# Refining a Minibinder Against a Glutaredoxin-like Domain

The target is a glutaredoxin-like domain from Actinomycetes.

Target sequence: MTTVTLLTQANCALCEHAKAVLARVGHDFPLTVEEIDLGSDTGRRLATEANILFAPGLLLDGRPLGYGRLSERRLRKALGHAPARTAPATPAASPGTP

Starting binder sequence: SKETWYFPGYSIEVERLSGDNYIARVTENSGREYVFLVDLKTRTLTNLKKDSGGEEEYKDDVLDVAFDFAEMLAAQ

Predicted complex (target, then binder):
Amino acid sequence: MTTVTLLTQANCALCEHAKAVLARVGHDFPLTVEEIDLGSDTGRRLATEANILFAPGLLLDGRPLGYGRLSERRLRKALGHAPARTAPATPAASPGTP
Amino acid sequence: SKETWYFPGYSIEVERLSGDNYIARVTENSGREYVFLVDLKTRTLTNLKKDSGGEEEYKDDVLDVAFDFAEMLAAQ
């Protein structure tokens, strides 16, 4: 179970893209998504600490993954691997959805 | 067009050149830049700058971002 912190704002197309990615990935990995408005006190503090300059920003269990246009493959790698680039990958490419 | 993901220490910008070929620009916080020709069919990176290095360090991340972008374009 991974807690995903998604820093968002209103009228944000990339934020909607990120939510769609998280929904798809959530079918393969147990996720708890905590959406925090970037303009809130908590959102501003998190963004400052993580050097996230604009929405959407993403943290996995409090560790920054980055921001911008969310990469589904990078998110899946972060959830499925230790941070090492050469960690053995399971050859089961998740068959997305039925 | 082009898409960018900002990691904690660097960013990767990917732009489609043609077909399965893409240009990837990796920019480190220091300002150091790597530029690769990316061939998704063969999964290869060709450094467009001699003696720059970085292919092995960034190959997986570049390919991941480029494949995501390619899939987005195919859905359009």

All structures and binding outcomes described here are computed predictions, not measurements.

## Around target Arg74 and Leu65

When D61N is applied to the binder, its predicted hold on the target weakens sharply. In the parent sequence, Asp61 sits in the binder's helix, where it lies against target Arg74 and forms a salt bridge with it. Asparagine is similar in size but uncharged. The variant cannot be placed reliably on the target, so it is unclear whether the lost charge or the new amide is responsible.

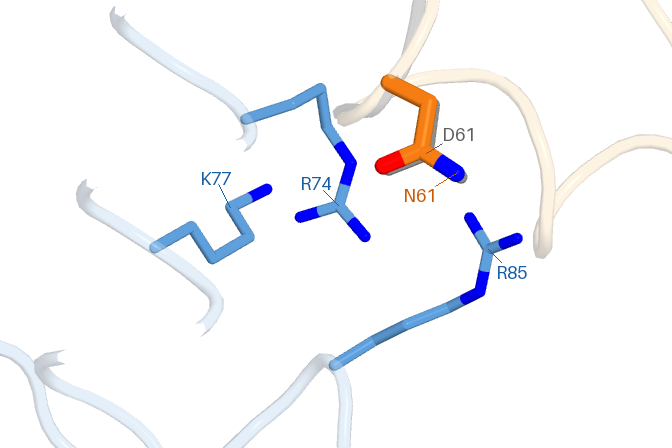
D61N is overlaid on the parent pose near target Arg74 and Lys77, with the old side chain gray, the new one orange and target residues blue. In every panel, a dashed line is a polar contact in that particular model; some don't hold up in repeat predictions, and the text doesn't count them.

The P8L variant's engagement with the target is expected to fade greatly. Binder Pro8 lies in the loop after the first strand and touches target Leu65. No dependable complex emerges with leucine. Both residues are nonpolar, which suggests that proline's compact ring and restricted backbone are what suit this loop.

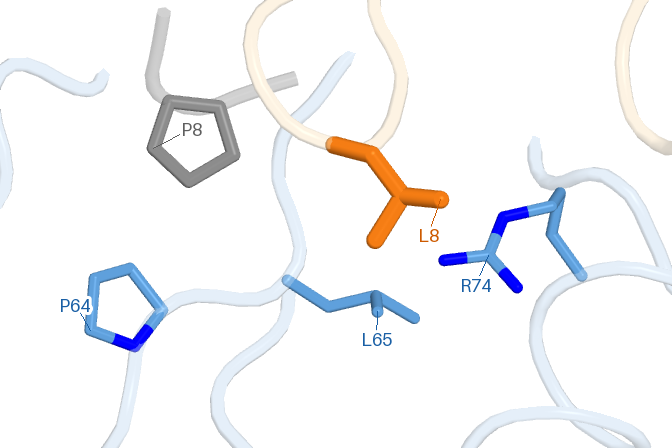
P8L is overlaid on the parent pose beside target Pro64, Leu65 and Arg74.

## The supporting sheet and its first strand

With T27I, D39N and T44K, the binder is predicted to bind less tightly. These positions lie in its third, fourth and fifth strands, and none makes a consistent target contact in the parent. The variant's placement is uncertain, and the contacts do not explain the decline.

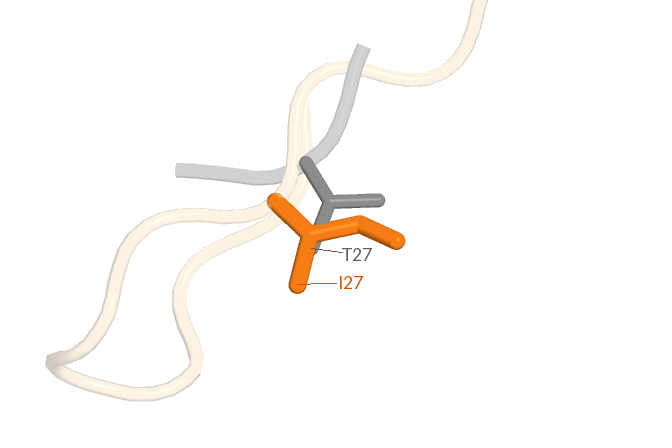
T27I is shown with no target residue close enough to draw.

The F7D variant shows poorer predicted binding. Phe7, in the binder's first strand, rests against target Arg74. Aspartate could in principle pair with that arginine, yet the variant finds no convincing bound arrangement. A short carboxylate probably cannot replace the broad packing surface of the ring.

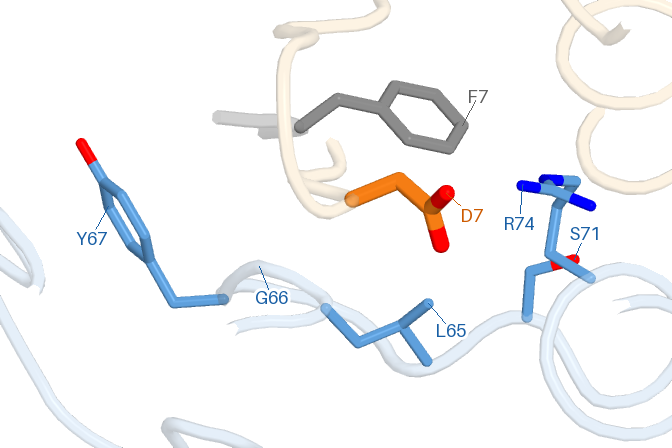
F7D is overlaid on the parent pose near target Leu65, Ser71 and Arg74.

Relative to the parent sequence, F7Y is predicted to strongly disfavor complex formation. Tyrosine retains the ring that meets target Arg74 and adds only a hydroxyl, but its contacts cannot be assigned with confidence. Together with F7D, this suggests a snug site that accommodates polar groups poorly.

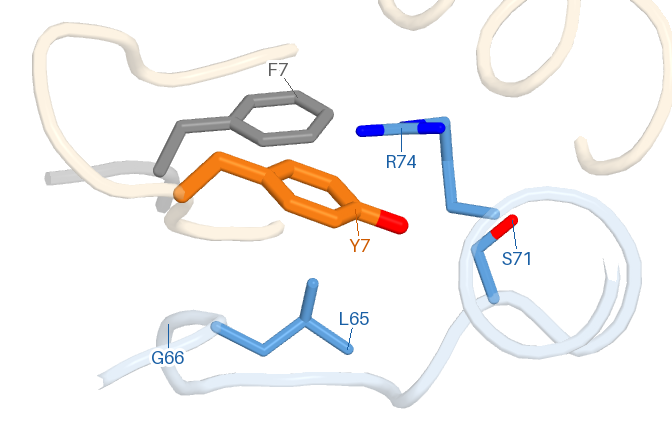
F7Y is overlaid on the parent pose near target Leu65, Gly66, Ser71 and Arg74.

When W5E, F7Q and E57D are applied together, modelled binding weakens greatly. In the parent, binder Trp5 spreads across the target from Leu65 to Leu70, Phe7 meets target Arg74, and Glu57 in the binder's helix has no lasting partner. The variant has no well-defined position on the target. Replacing two aromatic side chains on one strand with polar ones is a plausible cause, although the three effects cannot be separated.

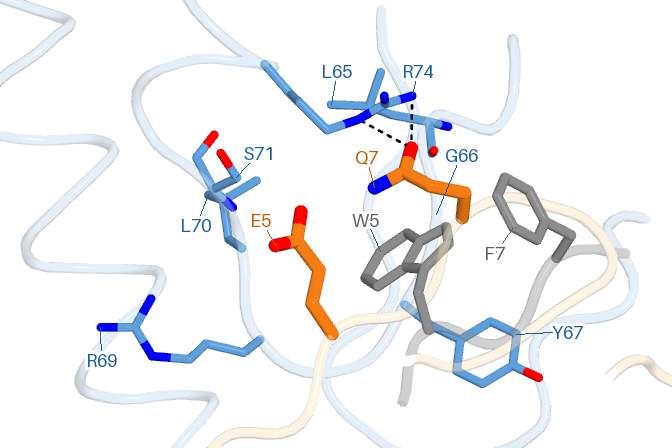
W5E and F7Q are shown with target residues including Leu65, Tyr67, Arg69 and Arg74.

## The helix facing target Ser71 to Lys77

The E57D, Y58E and D64F variant's engagement with the target is expected to fall steeply. Of these three binder helix residues, only Asp64 consistently reaches the target, lying against its Arg73 and Arg74 and forming a salt bridge with its Lys77. The variant yields no reliable complex. Phenylalanine may be a poor substitute for a small acid in this basic patch, though the other mutations could contribute.

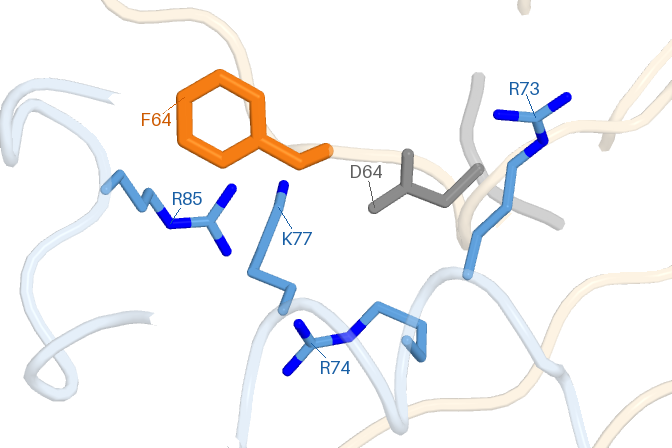
D64F is overlaid on the parent pose near target Arg73, Arg74 and Lys77.

With W5F, D68E and E71P, the binder is predicted to bind far less tightly. Binder Asp68 hydrogen-bonds to target Ser71 and to the backbone of target Glu72 and Arg73. Both it and binder Glu71 form salt bridges with that arginine. The new contacts are uncertain, but each mutation carries a risk: phenylalanine shrinks the ring at position 5, glutamate may overreach the hydrogen bonds at 68, and proline removes a charge at 71 and tends to disrupt helices.

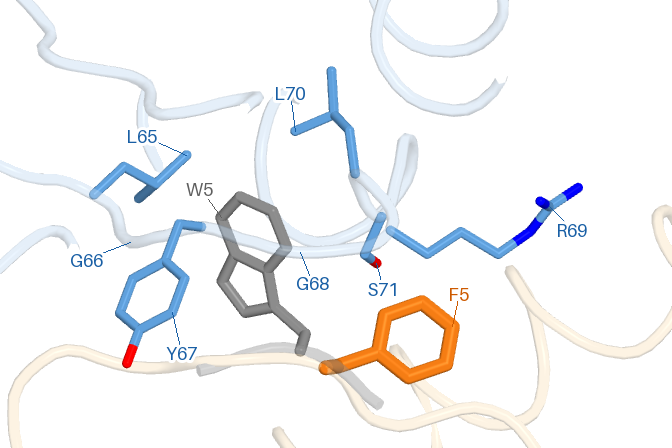
W5F is overlaid on the parent pose along target Leu65 through Ser71.

The D61M variant shows much better predicted binding. Binder Met61 still lies against target Arg74 but gives up the salt bridge. The binder's first strand also changes partners: Trp5 gains target Ser71 and loses target Leu65 and Gly66, while Thr4 loses its backbone hydrogen bond to target Arg69.

Position 61 evidently does not need a negative charge. Arginine has a hydrocarbon stem as well as a charged tip, and a long, flexible methionine may fit along it better than the short, polar aspartate or asparagine. D61M is carried forward into the parent sequence.

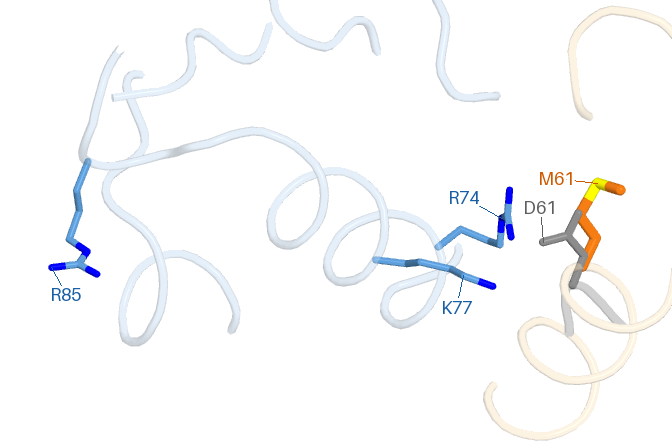
D61M is shown with target Arg74, Lys77 and Arg85.

## The strand pairing and the neighboring helix

Relative to the new parent sequence, Y6L is predicted to strongly disfavor complex formation. Binder Tyr6 sits against target Phe54 and Tyr67 and shares a backbone hydrogen bond with the latter. Leucine keeps all these partners, so the contacts alone do not explain the loss. An aromatic ring may simply fit the two target rings better than a smaller, branched side chain.

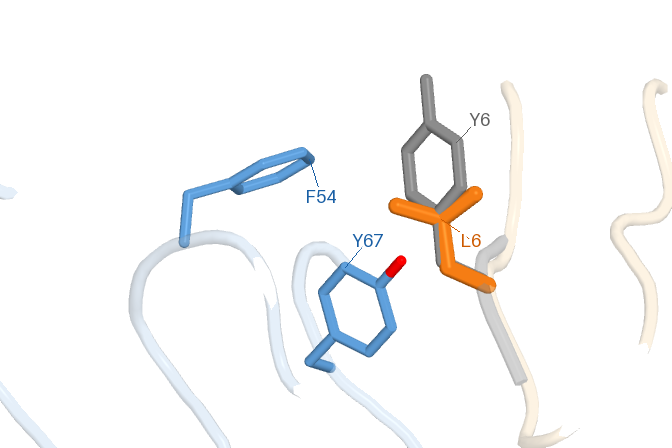
Y6L is shown with target Phe54 and Tyr67.

When D64Y is applied, the predicted association weakens markedly. In the current parent, binder Asp64 touches target Arg73 and forms salt bridges with target Arg74 and Lys77. The tyrosine variant cannot be positioned with confidence. This single mutation echoes the variant containing D64F and suggests that the site prefers a small acid to a bulky, neutral ring.

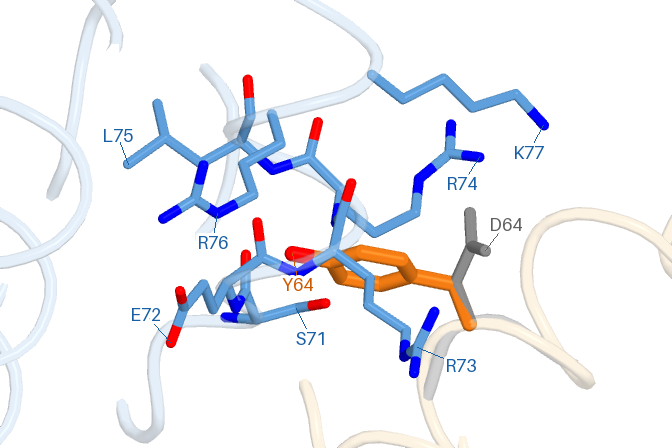
D64Y is overlaid on the parent pose beside target Ser71 through Lys77.

The W5Q, E71D and M72K variant's computed engagement with the target drops sharply. In the parent, binder Trp5 touches target Arg69 and Ser71, binder Met72 also meets Arg69, and binder Glu71 pairs with target Arg73. No trustworthy bound structure results. Removing the indole, shortening the acid and placing a positive lysine near an arginine could each play a part.

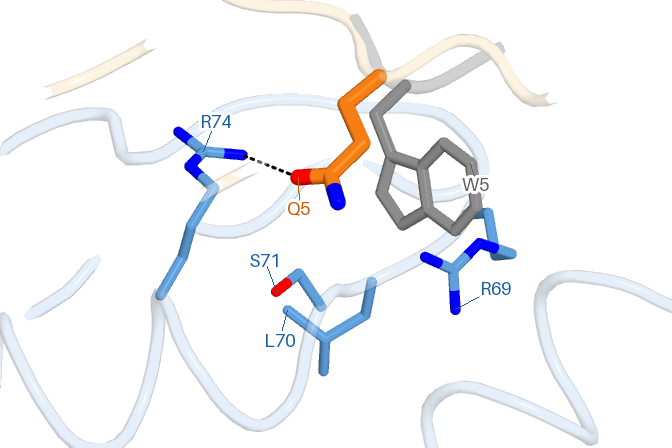
W5Q is shown with target Arg69, Leu70, Ser71 and Arg74.

With F67Q, D68Y and M72E, the binder is expected to bind much less tightly. Along the parent's helix, Phe67 leans on target Arg73, Asp68 hydrogen-bonds to target Ser71 and the adjoining backbone, and Met72 contacts target Arg69. How the variant would sit is unresolved. Tyrosine is unlikely to reproduce the aspartate's hydrogen bonds, and the other two mutations sacrifice nonpolar surface, but no single cause is isolated.

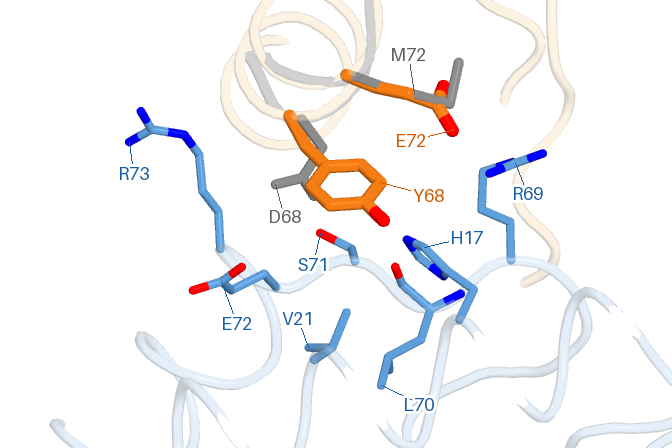
D68Y and M72E are overlaid on the parent pose near target Arg69, Ser71, Glu72 and Arg73.

## The periphery and target Arg69 and Arg74

The Y10Q, L17K and E57Y variant shows better predicted binding. Binder positions 10 and 17 lie in the second strand and position 57 in the helix, and none holds a steady target contact before or after mutation. Elsewhere, binder Pro8 picks up contact with target Leu65. The benefit may therefore be indirect, and it cannot be assigned to any one mutation. All three join D61M in the parent sequence.

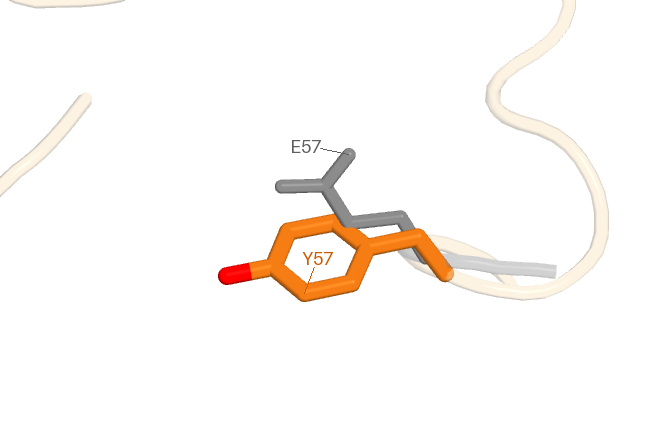
E57Y is shown with no target residue near enough to appear.

Relative to this parent sequence, E3K is predicted to heavily disfavor complex formation. Glu3, in the binder's first strand, lies against target Arg69 and forms a salt bridge with it. With lysine, no clear binding geometry emerges. Reversing the charge probably turns an attraction into a repulsion.

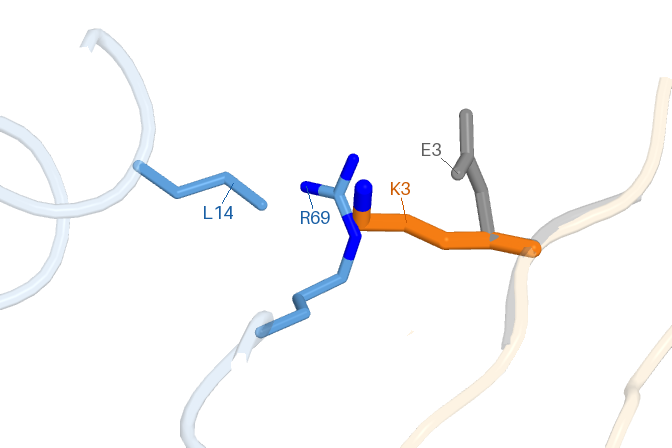
E3K is overlaid on the parent pose near target Leu14 and Arg69.

When Q10Y, M61N and E71D are applied, predicted binding weakens greatly. Binder Asn61 keeps contact with target Arg74 and adds a hydrogen bond to it, while binder Asp71 preserves the salt bridge to target Arg73. The restored binder Tyr10 grazes target Pro91. Binder Tyr57 now hydrogen-bonds to the backbone of target Ala93 and touches target Ser94 and Pro95, but binder Pro8 loses target Leu65.

Additional contacts thus need not improve a design. The decline agrees with the earlier result for asparagine at position 61, although the other two mutations may share responsibility.

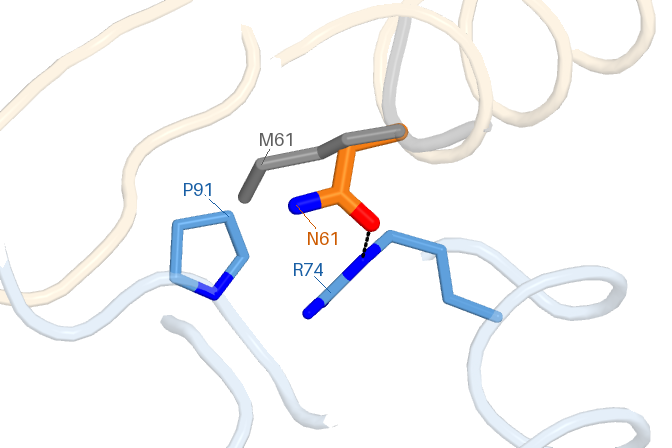
M61N is shown near target Arg74 and Pro91, with the parent binder overlaid on the variant's pose.

## The interface as a whole

The best design overall carries Y10Q, L17K, E57Y and D61M. It is predicted to bind far better than the starting design, and its interface is modelled with confidence.

Final binder sequence: SKETWYFPGQSIEVERKSGDNYIARVTENSGREYVFLVDLKTRTLTNLKKDSGGEEYYKDMVLDVAFDFAEMLAAQ

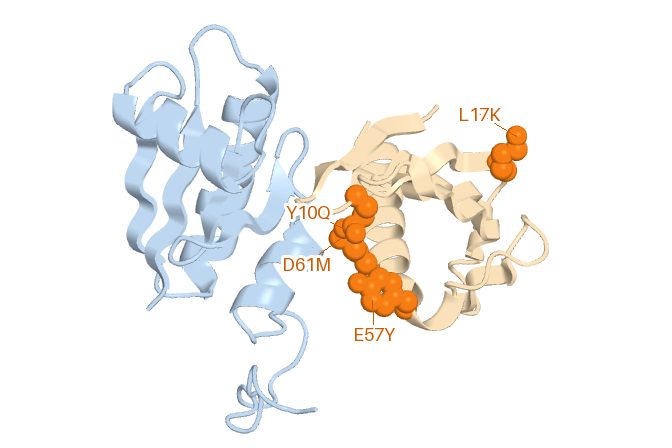
The final complex is shown with the target pale blue, the binder pale orange and the side chains that differ from the start as orange spheres.

The predictions favor a binder that meets this arginine-rich surface with both acids and nonpolar side chains. Along the binder's first strand, they favor an acid at position 3 and tryptophan at 5 for target Arg69, an aromatic ring at 6 for target Phe54 and Tyr67, and phenylalanine at 7 for target Arg74. In the following loop, proline at 8 suits target Pro64 and Leu65.

On the binder's helix, they favor methionine at 61 against target Arg74 and aspartate at 64 to bridge target Arg74 and Lys77. Binder Phe67 and Glu71 at target Arg73, Asp68 at target Ser71 and Met72 at target Arg69 also appear worth keeping, although they are varied only in combination.

The predictions argue against a positive charge at binder position 3, leucine at 6 or 8, polar groups at 7, asparagine at 61 and bulky rings at 64. A salt bridge to arginine is not automatically the best choice: at position 61, they prefer nonpolar packing.